Designing a nanobody against the endoribonuclease YbeY

A surface that mixes greasy and charged side chains poses an awkward chemical problem: a binder has to cover the hydrocarbon without stripping water from polar groups and leaving them unpaired. The site considered here, on YbeY from a Berkelbacteria bacterium, offered such a mixture across a helical face, a stretch of beta sheet and neighbouring loops. Every structure and outcome below was computed, and none was tested in an assay.

Target sequence: MSHVIELVEDVRSPVSHDVLAKHLRQILDANFHQFATVEVLMTTDAKIQELNRIHRAKDTVTDVLSFPTAIDSEQGLVVPELTKTVYLGTIVISIPQAKRQIGHFGQDLSAEVLGLAEHGLRHLLGHDHDEDGQWKE

Starting nanobody: QVQLQESGGGLVQPGGSLRLSCAASGSLLEYYLVGWYRQAPGKQRELVAAISLLGTTGYADSVKGRFTISRDNAKNTVYLQMNSLKPEDTAVYYCTARTYGTGIQYWGQGTQVTVSS

Structure prediction before any mutation:
């Protein structure tokens, strides 16, 4: 069994699925002792802004959003039986925003996007929430 | 805010099929974690199936291989195809949509499914 990294591309990813998955699995192996599913969406400014508005009440473009599962992974609805993993959450990256900020995490678009993906995963792994069930960034 | 309306319930014989629909307005279902719950008389509500933001599906063990959740973004609708129905599938079925960050969960009013000879 291994960690499952699903990649969905509204915008072409500058990083291959294999490279992304290898990078994120290394982080998961070091920081999470169950097998996890992590979904990654490479998308537009418009879509990340709308997701930010709906889920965070912030109507702004951002570079990356992390959505931990709020449905309590202990309730047992996991990804399809073939994977048998804990659904850890979803990382959403705006490729246009990553392009505008090259140099923040890496010296080209691929390195920037990998850095954003790592940043998003670390937030999923270190996520905490207050007594009202609100997630903290 | 999203409003949810279930349909497609009814009376069916064991071994039969039904397709439940959950139509949404006010927001797009593709932005939410969407699920189907069911509640039989005298029992706790249980999660039956879910479809994630990116289309990853999950099922309760009791329905795996018989039920399929799907999403039609153009119609802003989520479906539950229920095959090989059994009397123990008898319940009120509820569609839900859930935000990820805030954890707000929206519910439909439910649709009755009855599996009986």

Residues are numbered sequentially along each chain, without an antibody numbering scheme. At the start, the binder's CDR1 lay on the target's helical face, with Tyr31 against target Lys47, Glu50, Leu51 and Ile54. CDR2 met the sheet around target Glu39, while CDR3 reached target His55, Phe67 and the loop containing Ala70. Each variant was made from, and compared with, the best design so far, called the parent.

The first swap, T99L in CDR3, left computed binding about where it was. The binder's Thr99 had rested against target His55, whereas the leucine touched target Ile54 and the pose shifted. One helical contact had apparently been traded for another of similar worth, and the parent was retained.

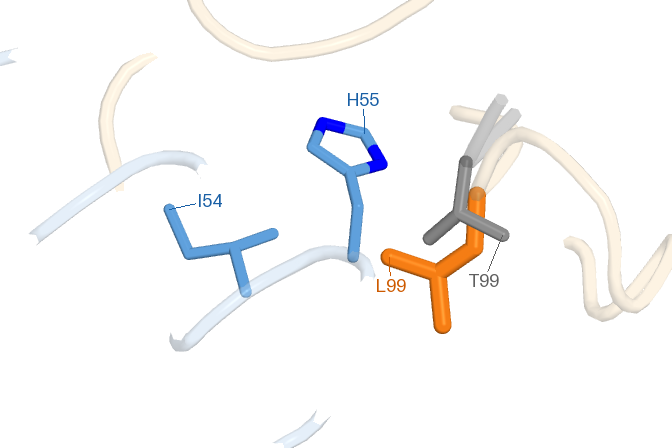
T99L is shown beside target Ile54 and His55, with the old side chain gray, the new one orange and target residues blue, as in all the close-ups. These views use one predicted model apiece and draw its polar contacts as dashes; some don't hold up in repeat predictions, and the text doesn't count them.

S52L and T56S, made together in CDR2, came out level in the prediction and were not kept. Binder Leu52 still lay against target Tyr87 but lacked the serine's hydrogen bond to target Glu39. Binder Ser56 preserved the threonine's bond to that glutamate, and binder Thr99 gained contact with target Ile54. The bond from position 52 seemed dispensable, though the other changes could have masked its loss.

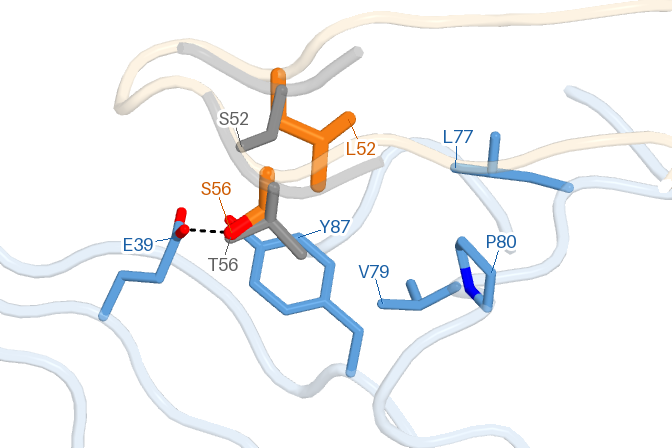
S52L and T56S are shown with target Glu39, Leu77, Val79, Pro80 and Tyr87.

With G103I in CDR3, the model judged binding about as likely as before. Neither the glycine nor the isoleucine made lasting contact with the target, so the added hydrocarbon presumably had nothing to cover. Glycine stayed.

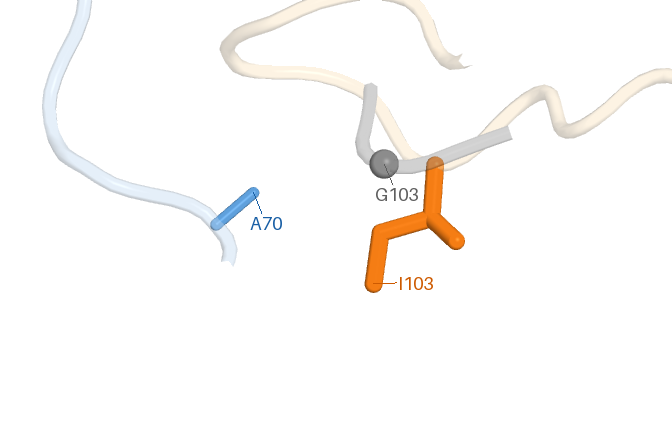
G103I is shown with target Ala70.

L54H in CDR2 sent computed binding sharply down and was discarded. The binder's Leu54 had nestled among target Val8, Glu39, Leu41 and Thr90 on the sheet, and with histidine the model could not place the binder reliably. A flat, polar ring was probably a poor substitute for leucine on this largely nonpolar patch, although no dependable structure showed why.

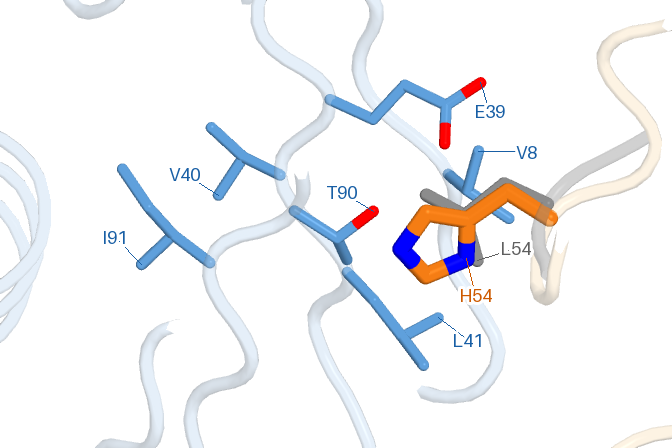
L54H is shown with target Val8, Glu39, Val40, Leu41, Thr90 and Ile91.

G103W made no real difference to predicted binding. Unlike glycine, the large tryptophan reached target Ala70, but the binder's framework residue Leu47 lost its contact with target Leu77. Gain and loss may have cancelled, and the parent stood.

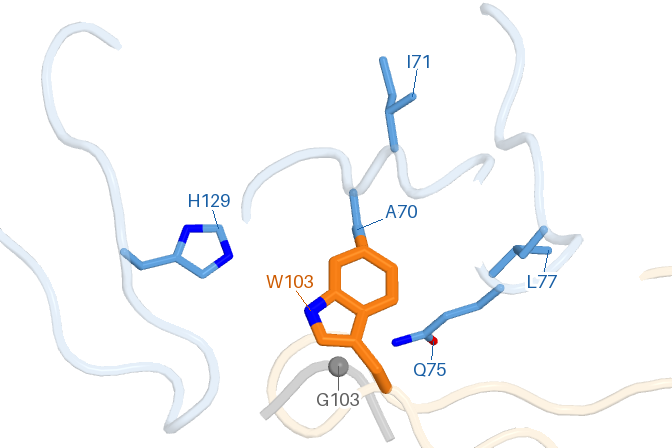
G103W is shown with target Ala70, Ile71, Gln75, Leu77 and His129.

The CDR1 variant E30I finished roughly even with the parent in the prediction. Binder Glu30 had only grazed target Lys47, and isoleucine found no stable partner. The pose shifted: binder Tyr31 gained a hydrogen bond to target Glu50, binder Leu47 met target Ile71, and the backbones of binder Tyr59 and target Val78 bonded, while binder Tyr32 left target Ile54. This rearrangement brought no net benefit, so the swap was dropped.

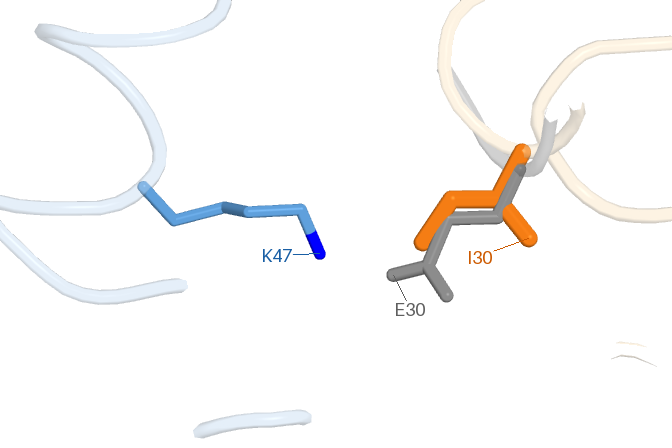
E30I is shown with target Lys47.

For R98E, a charge reversal in CDR3, computed binding went up, and the variant became the parent. Binder Arg98 had donated a hydrogen bond to the backbone of target Ala70 and leaned on target Ile71. The glutamate merely brushed target His55 and Ala70, so the contacts did not explain the gain. Holding a long, charged arginine against that loop may have cost more than its bond repaid.

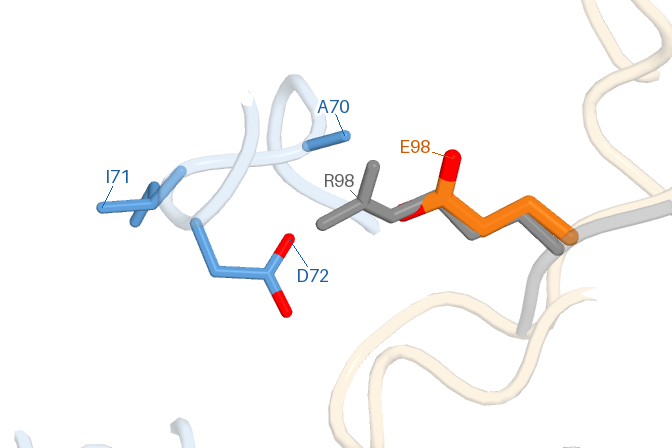
R98E is shown with target Ala70, Ile71 and Asp72.

L54F came out far behind in the prediction and was set aside. In the new parent, binder Leu54 touched target Val8, Glu39, Val40, Leu41 and Thr90. Phenylalanine kept Leu41 and Thr90 and reached target Val92, but gave up the rest, and binder Leu53 came away from target Phe67. Being hydrophobic was evidently not enough, as the bulky ring seemed to sit differently and disturb its neighbour.

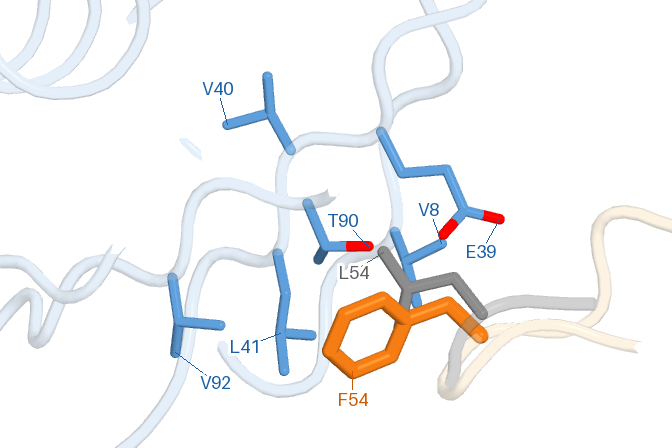
L54F is shown with target Val8, Glu39, Val40, Leu41, Thr90 and Val92.

Removing a hydroxyl from CDR2 with Y59F hardly moved computed binding. The binder's tyrosine had only skimmed target Val78, and phenylalanine had no persistent contact, suggesting that the hydroxyl contributed little. The parent was unchanged.

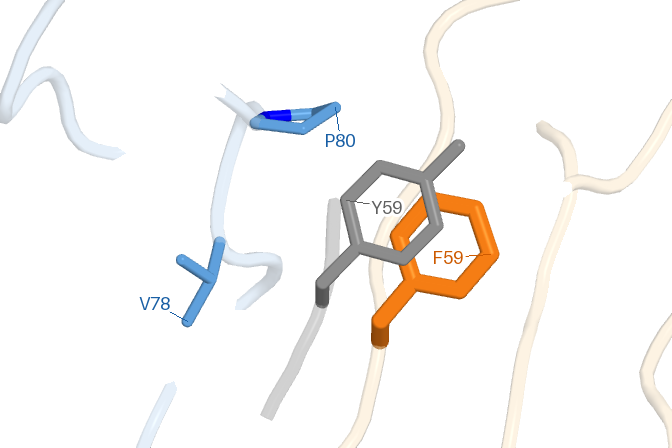
Y59F is shown with target Val78 and Pro80.

L54K made the nanobody much less likely to bind, by the model, and was rejected. Leucine's snug arrangement on the sheet gave way to a complex that could not be predicted with confidence. Although lysine could in principle pair with target Glu39, burying its charge beside target Val8 and Leu41 would probably be expensive.

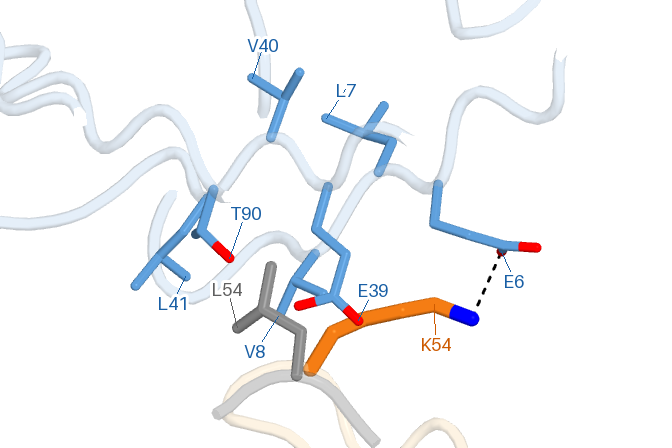
L54K is shown with target Glu6, Leu7, Val8, Glu39, Val40, Leu41 and Thr90.

The CDR1 pair Y32I and L33F fell well behind the parent in the prediction. Binder Tyr32 had lain on target Ile54, with binder Leu33 just reaching target Ala70. The variant docked differently, putting its Ile32 on target Tyr87 and its Phe33 on target Val78 and Tyr87. The altered loop apparently no longer suited the original arrangement, but neither swap could be blamed individually, and both were abandoned.

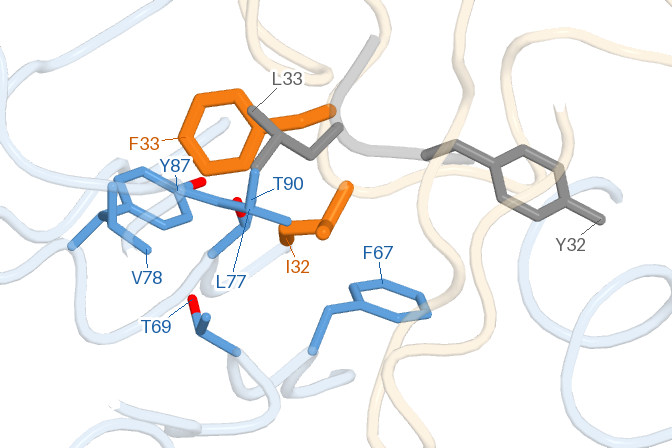
Y32I and L33F are shown with target Phe67, Thr69, Leu77, Val78, Tyr87 and Thr90, with the old binder laid onto the new pose.

Computed binding went down with L54I, so leucine remained. The binder's isoleucine held on to target Val8, Glu39 and Leu41 but missed Val40 and Thr90. Nearby, binder Ser52 lost target Tyr87, binder Leu53 lost target Phe67, and binder Thr56 lost its backbone hydrogen bond to target Glu39. Since the two side chains are isomers, shape was the likely cause: isoleucine branches closer to the backbone, which may have unsettled CDR2.

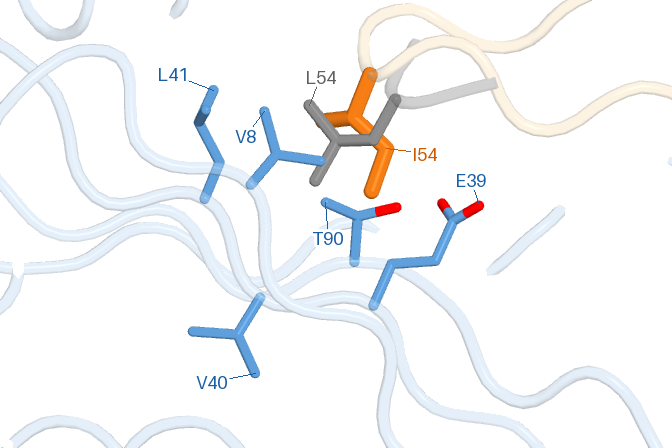
L54I is shown with target Val8, Glu39, Val40, Leu41 and Thr90.

L33P in CDR1 came out ahead in the prediction and was carried forward. Where the binder's leucine had scarcely met target Ala70, proline settled against target Leu77. Its compact nonpolar ring may have fitted this loop better, and because proline restricts its own backbone, it may also have steadied CDR1.

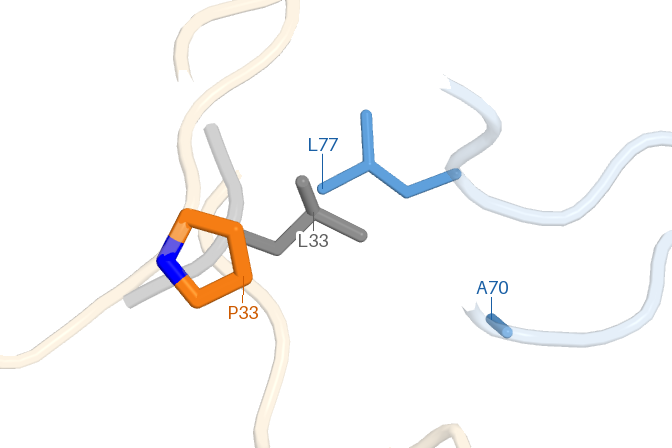
L33P is shown with target Ala70 and Leu77.

By the model, L54T was less likely to bind than this new parent, and it went no further. The binder's threonine touched target Val8 and Leu41 and formed a hydrogen bond to target Glu39, but lacked leucine's contacts with target Val40 and Thr90. Like isoleucine, it branches early, and the new bond apparently could not make up for poorer coverage of the patch.

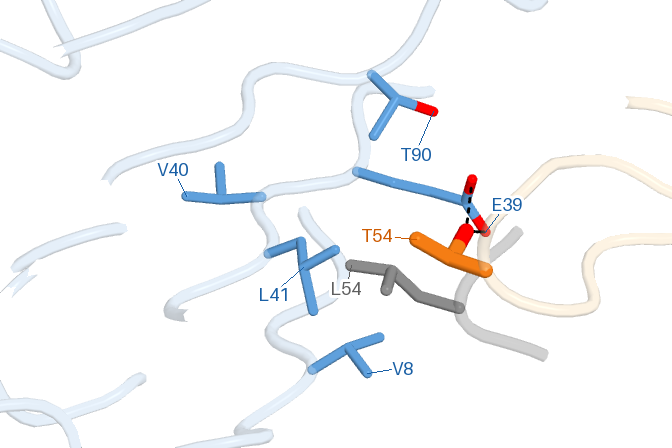
L54T is shown with target Val8, Glu39, Val40, Leu41 and Thr90.

T56V in CDR2 neither raised nor lowered computed binding appreciably. Binder Thr56 had bonded to target Glu39 through both its side chain and its backbone. Valine, similar in shape but without a hydroxyl, kept the backbone bond and pressed against target Glu39 and Tyr87. Packing seemed able to replace the side-chain bond, and threonine was left in place.

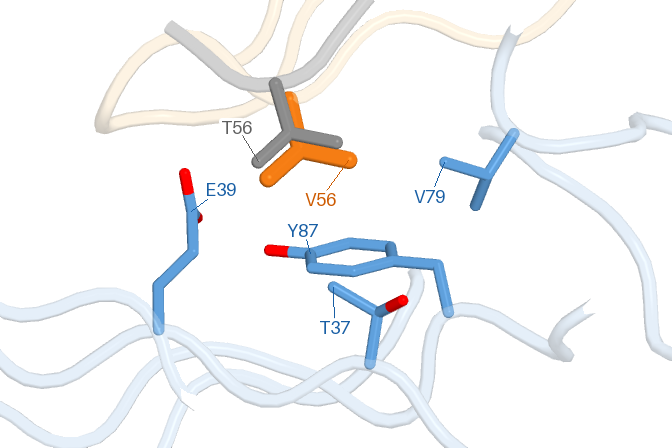
T56V is shown with target Thr37, Glu39, Val79 and Tyr87.

Together, Y31F in CDR1 and G55R in CDR2 raised computed binding, and both were kept. Binder Phe31 reproduced the tyrosine's packing on target Lys47, Glu50, Leu51 and Ile54, along with its backbone hydrogen bond to target His55. Binder Gly55 had been only marginally in touch with target Glu39, whereas arginine bonded to it through the backbone and formed a salt bridge with target Glu6. Binder Thr99 also picked up contact with target His55. The arginine's new interactions offered a plausible explanation, but neither swap was tried alone.

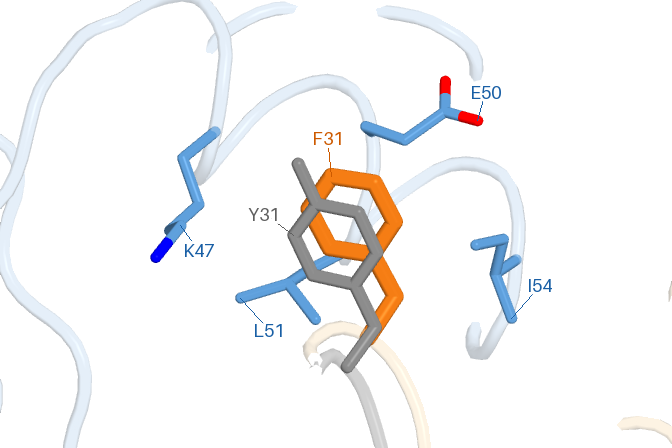
Y31F is shown with target Lys47, Glu50, Leu51 and Ile54.

That variant was the best overall. Carrying Y31F, L33P, G55R and R98E, it came out far ahead of the starting nanobody in the prediction, with a confidently modelled interface. In this complex, binder Pro33 lay against target Ala70 and Ile71, binder Glu98 touched target Ile71, and binder Glu30 formed a salt bridge with target Lys47.

Final nanobody: QVQLQESGGGLVQPGGSLRLSCAASGSLLEFYPVGWYRQAPGKQRELVAAISLLRTTGYADSVKGRFTISRDNAKNTVYLQMNSLKPEDTAVYYCTAETYGTGIQYWGQGTQVTVSS

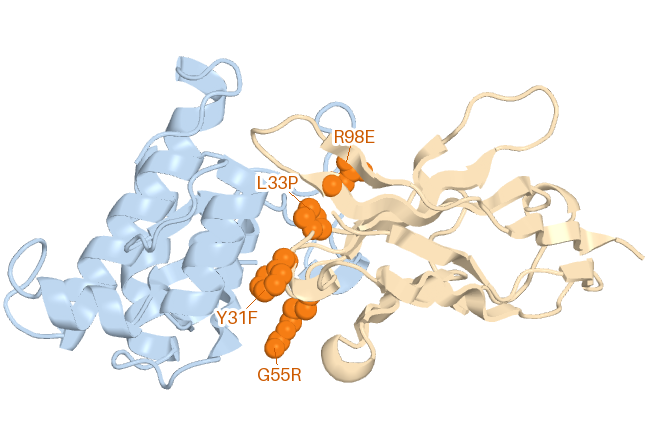
The whole final complex is shown with the target in pale blue, the binder in pale orange and the side chains that differ from the start as orange spheres.

Above all, the predictions favored leucine at binder position 54, covering the sheet around target Val8, Leu41 and Thr90. Rings and a positive charge fared far worse there, and early-branching side chains also lost ground. Around that leucine, the favored design hydrogen-bonded to target Glu39 and reached target Glu6 with Arg55, though the arginine's separate worth remained unknown. Binder positions 52 and 56 tolerated some variation.

On the helical face, the favored designs kept an aromatic ring at binder position 31 and backbone hydrogen bonds from positions 31 and 100 to target His55, with binder Leu53 and Tyr100 covering target Phe67. Near the target's Ala70 loop, the model preferred proline to leucine at binder position 33 and glutamate to arginine at 98. It rewarded none of the more hydrophobic replacements at binder positions 30, 59, 99 and 103, and it strongly disfavored combining Ile32 with Phe33. Throughout, the predictions favored a close fit to the sheet and helix over simply adding greasy bulk.